Side-chain replacements in a minibinder against the toxin RelE

The target is the addiction module toxin RelE from Bdellovibrionota.

Target sequence: MRRLFVQSTGFYRILNHRPDGEEILRRIEWEILNNPEVGDLVQSTGGVRKMRIADHSRGKGKRGGMRVLYLDLPDRNHTHLIWIYSKDDADDLSPSGKKMIRLLVEKIKGAFK

Starting binder sequence: MKIVESKDPDILMIVFEDEVVAAAKVGGLTITFRAKEKLSEKEAKEMLKEFEEAKKEFEEALK

Here is the predicted structure of the unmutated complex.
């Protein structure tokens, strides 16, 4: 079973600043590879899902760890990793954050129909 | 762990016991192909070819 994962610039930058970033990425990609629908749909984003993942370096389980925003394109077996953030840093997407995500999703869908 | 070299110098492919990863950068994006299974040498070469084609598609899409 195979899948193409695409890291947005913001997502890549956040993980690249962490010494455990590759371990985190592997776990994210492994979970999505097993179940592309593991995350819950985020309303008004054009199909973005939010999944939870443990933050092992901070001793946090899935509920207290990190959130990953991703867009799955099942017809192409592509997953776009859009954003990642800690529960300690953020609650929900703001309306302006959702708008930015919708614009990115439109670009992705337009480029890879 | 075994590293497989591509004709494309921007591609890195790593083969583990039960997983294979290929990665490259394209126009500021990082793309990864991941397979959760043991691949034969023939299957790994086919996966590398698929990844090379996907990288070209992304290069064209980002123009």

None of these binders has been made or assayed; all structures and binding effects are predictions.

1. If the binder takes on M47->D, its engagement with the target will likely be preserved. M47, in the binder's helix, lies against target R2. Aspartate could pair with that arginine, but its placement is uncertain. The starting design remains the template, meaning the best design so far.

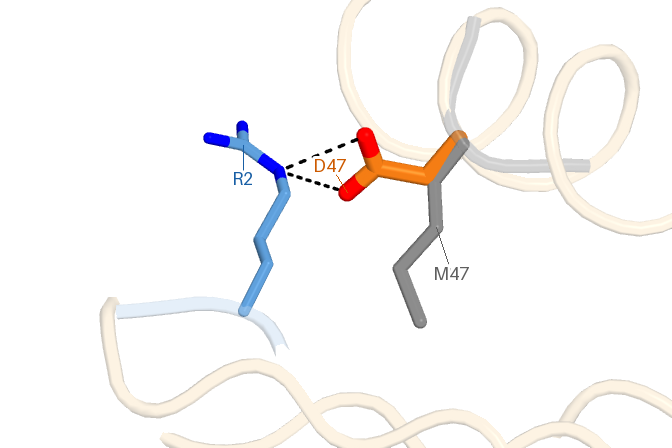
M47->D beside target R2, with the old side chain gray, the new one orange and target residues blue. Each close-up shows one of several predicted models, with close polar atoms joined by dashes; the discussion ignores those that don't recur across predictions.

2. Under M47->L, predicted binding is essentially unaffected. Leucine, also nonpolar, keeps the contact with target R2. Binder E37 now touches R2 but loses its hydrogen bond to the target's M1 backbone, and binder E50 loses its salt bridge to R2. The template is unchanged.

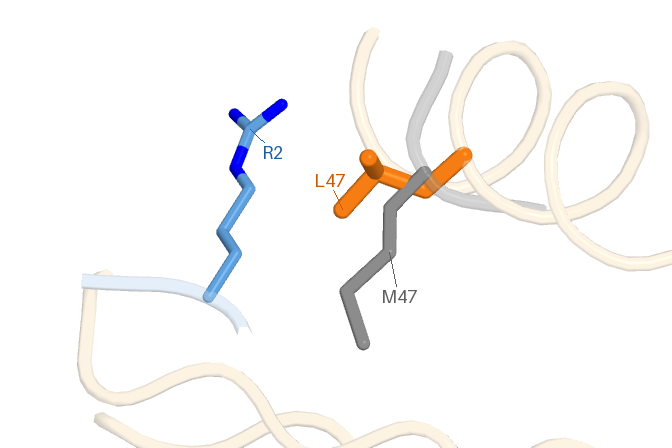
M47->L beside target R2.

3. The K36->L mutant is predicted to bind about as strongly as the template, which stays. K36, in the binder's third strand, makes a backbone hydrogen bond with target M1, rests on W30 and hydrogen-bonds to N34. Leucine is not reliably placed, but the tolerance suggests that lysine's amino group is dispensable.

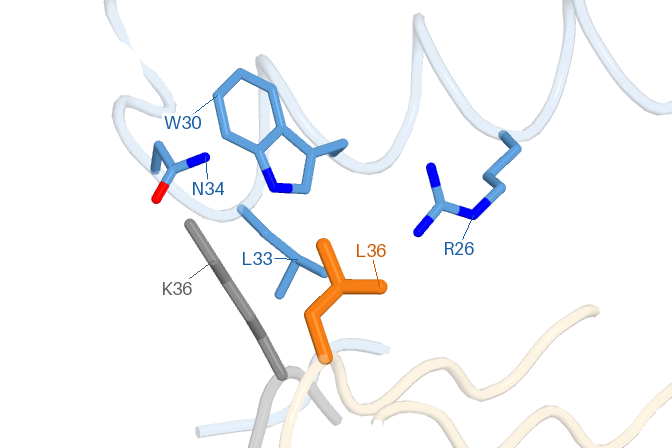
K36->L with target R26, W30, L33 and N34.

4. For T32->F, the computed effect on binding is unfavorable. T32, also in the third strand, pairs through its backbone with target F5 and touches E29. The mutant's geometry is uncertain; a bulky ring may fit poorly where a small, strand-favoring threonine sits. The replacement is dropped.

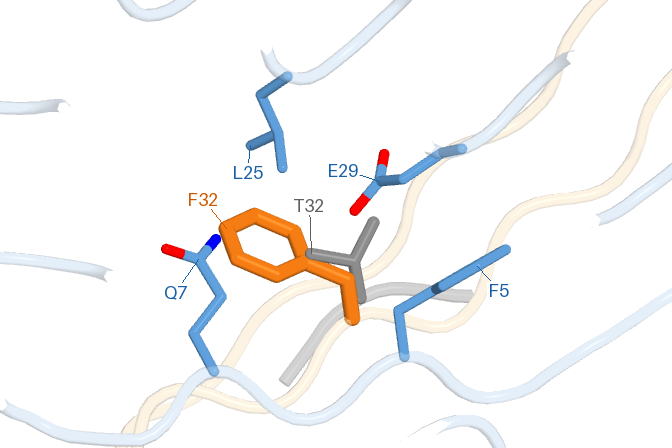
T32->F with target F5, Q7, L25 and E29.

5. R34->N lowers predicted affinity. Binder R34 pairs with the backbone of target R3, lies against F5, R26 and E29, and forms a salt bridge with E29. The asparagine's position is unresolved, but losing arginine's reach and charge plausibly outweighs any relief from repulsion by target R26. R34 is retained.

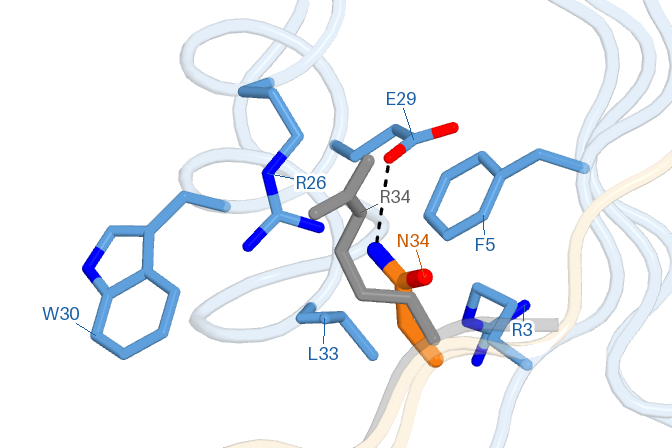
R34->N with target R3, F5, R26, E29, W30 and L33.

6. Modelled binding of the F58->I mutant is stronger than that of the template. From the binder's helix, F58 touches target L4, V6, H78, H80 and F112. Isoleucine keeps only F112, while binder T30 gains contact with target Y12. The smaller side chain may let the binder settle better, although the contacts alone do not explain the gain. This mutant becomes the template.

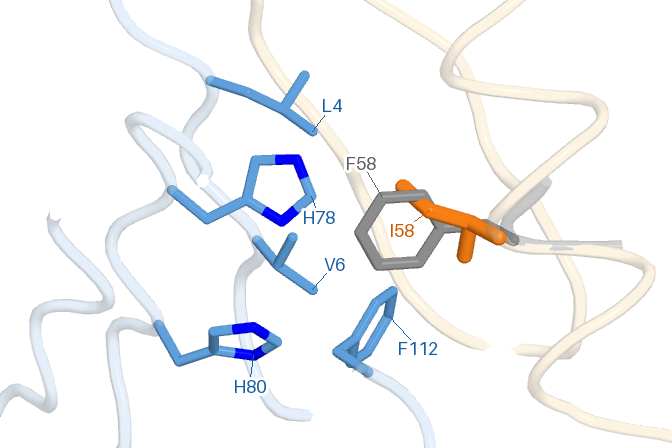
F58->I with target L4, V6, H78, H80 and F112.

7. With A61->V, engagement with the target will likely be preserved. Near the end of the binder's helix, alanine and valine both meet the nonpolar target residues A111 and F112, and binder K25 gains contact with target Y12. The extra bulk seems tolerated without clear benefit, so the template stands.

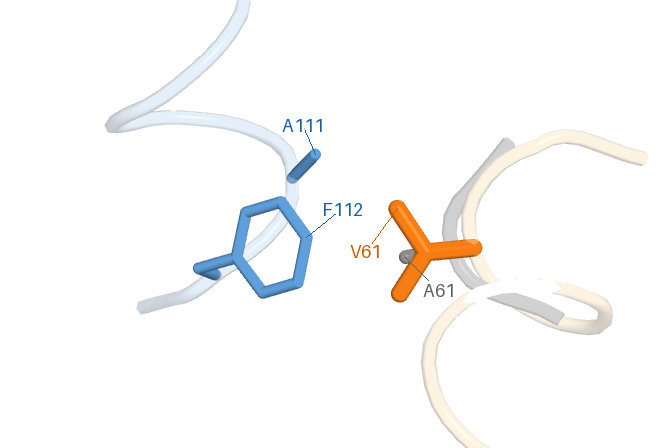
A61->V with target A111 and F112.

8. Under A35->G, computed binding is about the same. A35, in the binder's third strand, rests on target R2, whereas glycine only grazes M1, R2 and L33. Binder I58 also picks up target L4. The methyl group appears to matter little, and the template is unchanged.

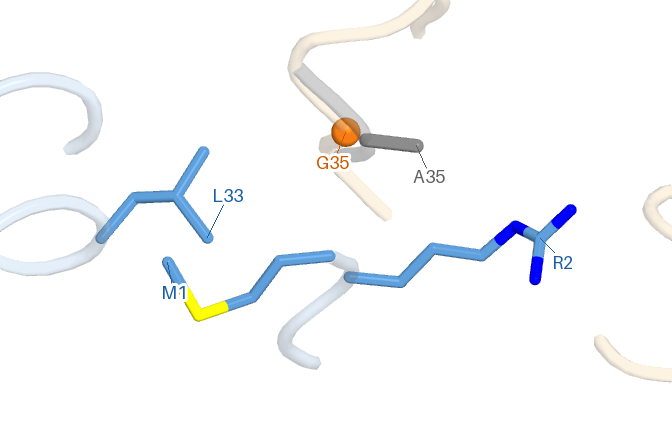
A35->G with target M1, R2 and L33.

9. The F33->E mutant is predicted to bind far less strongly than the template. F33, in the same strand, covers target R2, R3 and L4. Glutamate cannot be placed with confidence, but the loss suggests that this site needs a broad nonpolar surface, even beside two arginines. F33 stays.

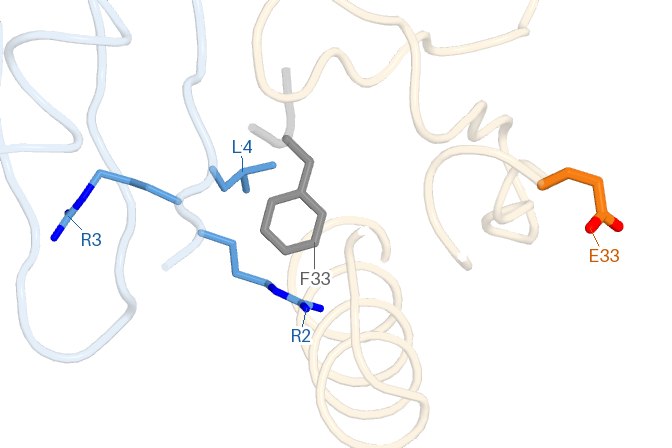
F33->E, laid onto the earlier design's pose, with target R2, R3 and L4.

10. For E37->A, the predicted effect on binding is neutral. E37, in the loop after the binder's third strand, hydrogen-bonds to the target's M1 backbone and forms a salt bridge with R2. Alanine makes no lasting contact, so these polar interactions apparently bring little net benefit. The template stands.

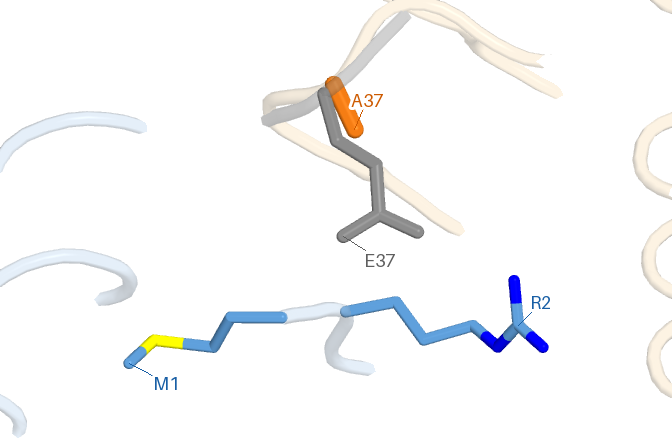
E37->A with target M1 and R2.

11. M47->F raises predicted affinity. Like methionine, phenylalanine lies against target R2, but its flat ring may stack better on the arginine, perhaps through a cation–π interaction. Binder I58 gains contact with target L4, while binder E37 loses its hydrogen bond to target M1. F47 joins I58 in the template.

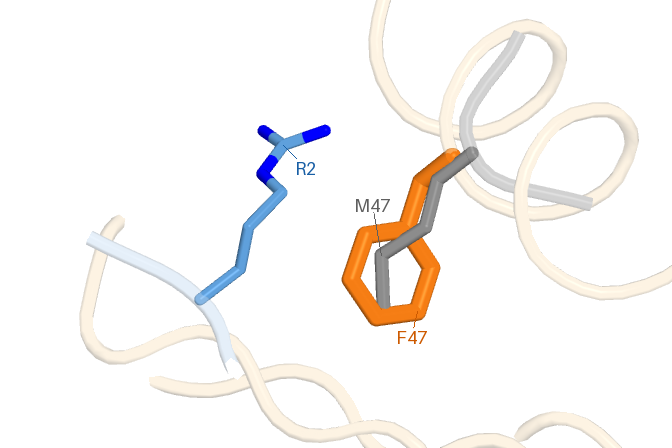
M47->F beside target R2.

12. Modelled binding of the A35->G + A61->V mutant is stronger than that of the template. Binder position 35 gives up its packing on target R2 and only brushes M1, R2 and L33, while V61 keeps target A111 and F112. Each replacement was neutral alone, before F47 was present, so neither can take the credit, and the contacts offer no clear explanation. Both are carried forward.

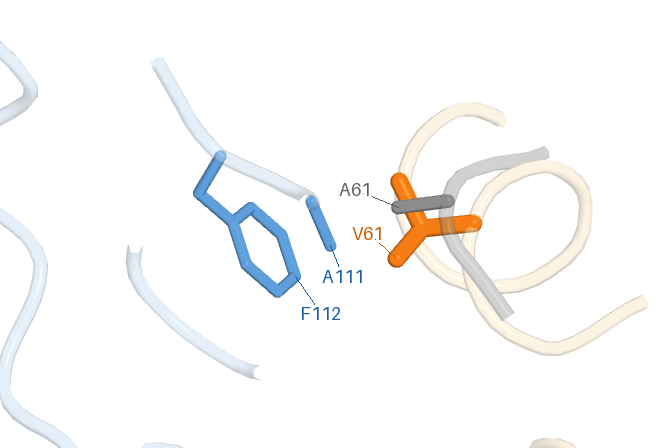
A61->V with target A111 and F112.

13. If the binder takes on E37->G, its engagement with the target will likely be enhanced. The salt bridge to target R2 disappears, and glycine makes no persistent contact. Since alanine was neutral here in an earlier template, the gain may reflect glycine's backbone freedom in the loop more than removal of the charge. G37 enters the template.

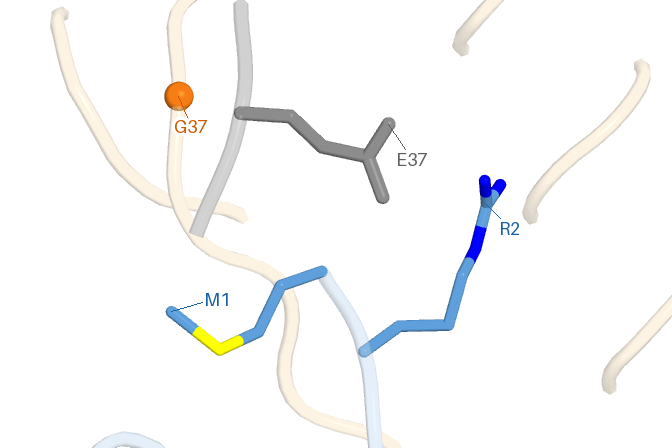
E37->G with target M1 and R2.

14. Under F33->K, predicted binding is worse. Lysine keeps target R2 but loses R3 and L4, and new contacts from binder K25 to target Y12 and binder E50 to target R2 do not compensate. With either charge disfavored, the nonpolar ring is probably what counts. F33 is retained.

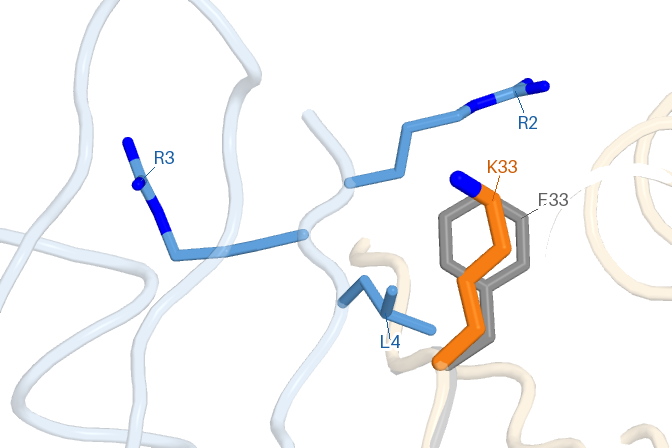
F33->K with target R2, R3 and L4.

15. The E57->I mutant is predicted to bind much less strongly than the template. E57, in the binder's helix, forms a salt bridge with target R76, while isoleucine finds no stable partner. This charge pair appears to be an important anchor, and E57 stays.

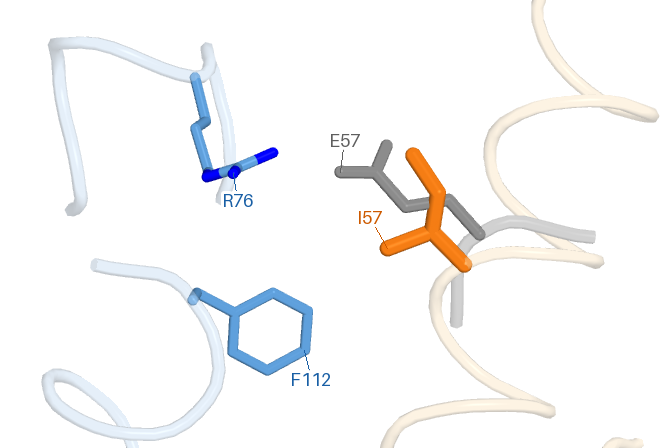
E57->I with target R76 and F112.

16. For F47->N, the computed effect on binding is strongly unfavorable. The short, polar asparagine scarcely reaches target R2, and binder F33 loses target R3 and L4. The F47 ring may therefore also support F33. Aspartate's neutral result was against methionine in an earlier template, so it had no such ring to lose. F47 stays.

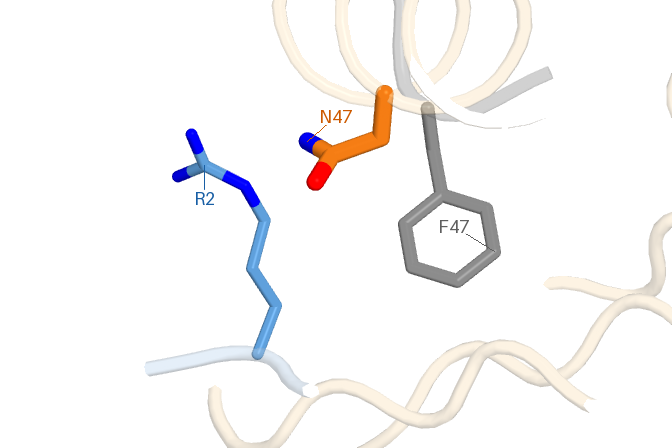
F47->N beside target R2.

17. F47->Y lowers predicted affinity. Tyrosine still lies on target R2 and adds a hydrogen bond to it, and binder E50 gains packing against R2, but binder F33 loses target R3. Accommodating the hydroxyl may disturb the neighboring packing more than the new bond repays. The template is unchanged.

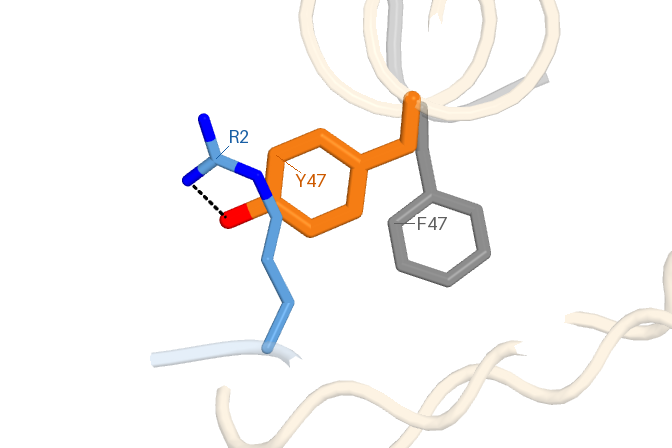
F47->Y beside target R2.

The best design is the template reached with mutant 13. It carries A35->G + E37->G + M47->F + F58->I + A61->V and is predicted to bind far better than the starting design, with a confidently modelled interface.

Final binder sequence: MKIVESKDPDILMIVFEDEVVAAAKVGGLTITFRGKGKLSEKEAKEFLKEFEEAKKEIEEVLK

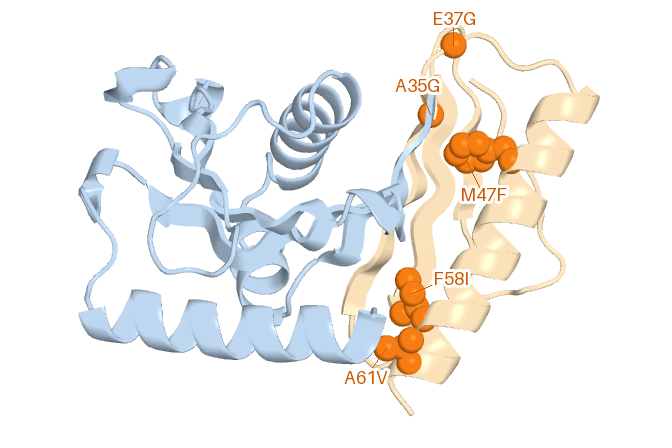
The final complex, with the target pale blue, the binder pale orange and the side chains that differ from the start as orange spheres.

Against this target, the predictions favor a binder strand that pairs with the target's N-terminal strand, here through binder T30, T32, R34 and K36 opposite target Q7, F5, R3 and M1. Along it, they favor a compact threonine at 32, phenylalanine at 33 over target R2 to L4, and arginine at 34 for target E29. Glycine suits loop position 37.

In the binder's helix, the predictions favor phenylalanine at 47 against target R2, glutamate at 57 for target R76, and isoleucine over phenylalanine at 58, beside target L4 and F112. Valine at 61, against target A111 and F112, helps only in the mutant that also carries G35. Further support in the model comes from binder E19 and E50, which pair with target R26 and R2, and from binder F51 and A54 on target L4, though none of these was varied.

The predictions disfavor a bulky ring at binder position 32, either charge at 33, asparagine at 34, a nonpolar substitute for E57, and exchanging F47 for asparagine or tyrosine.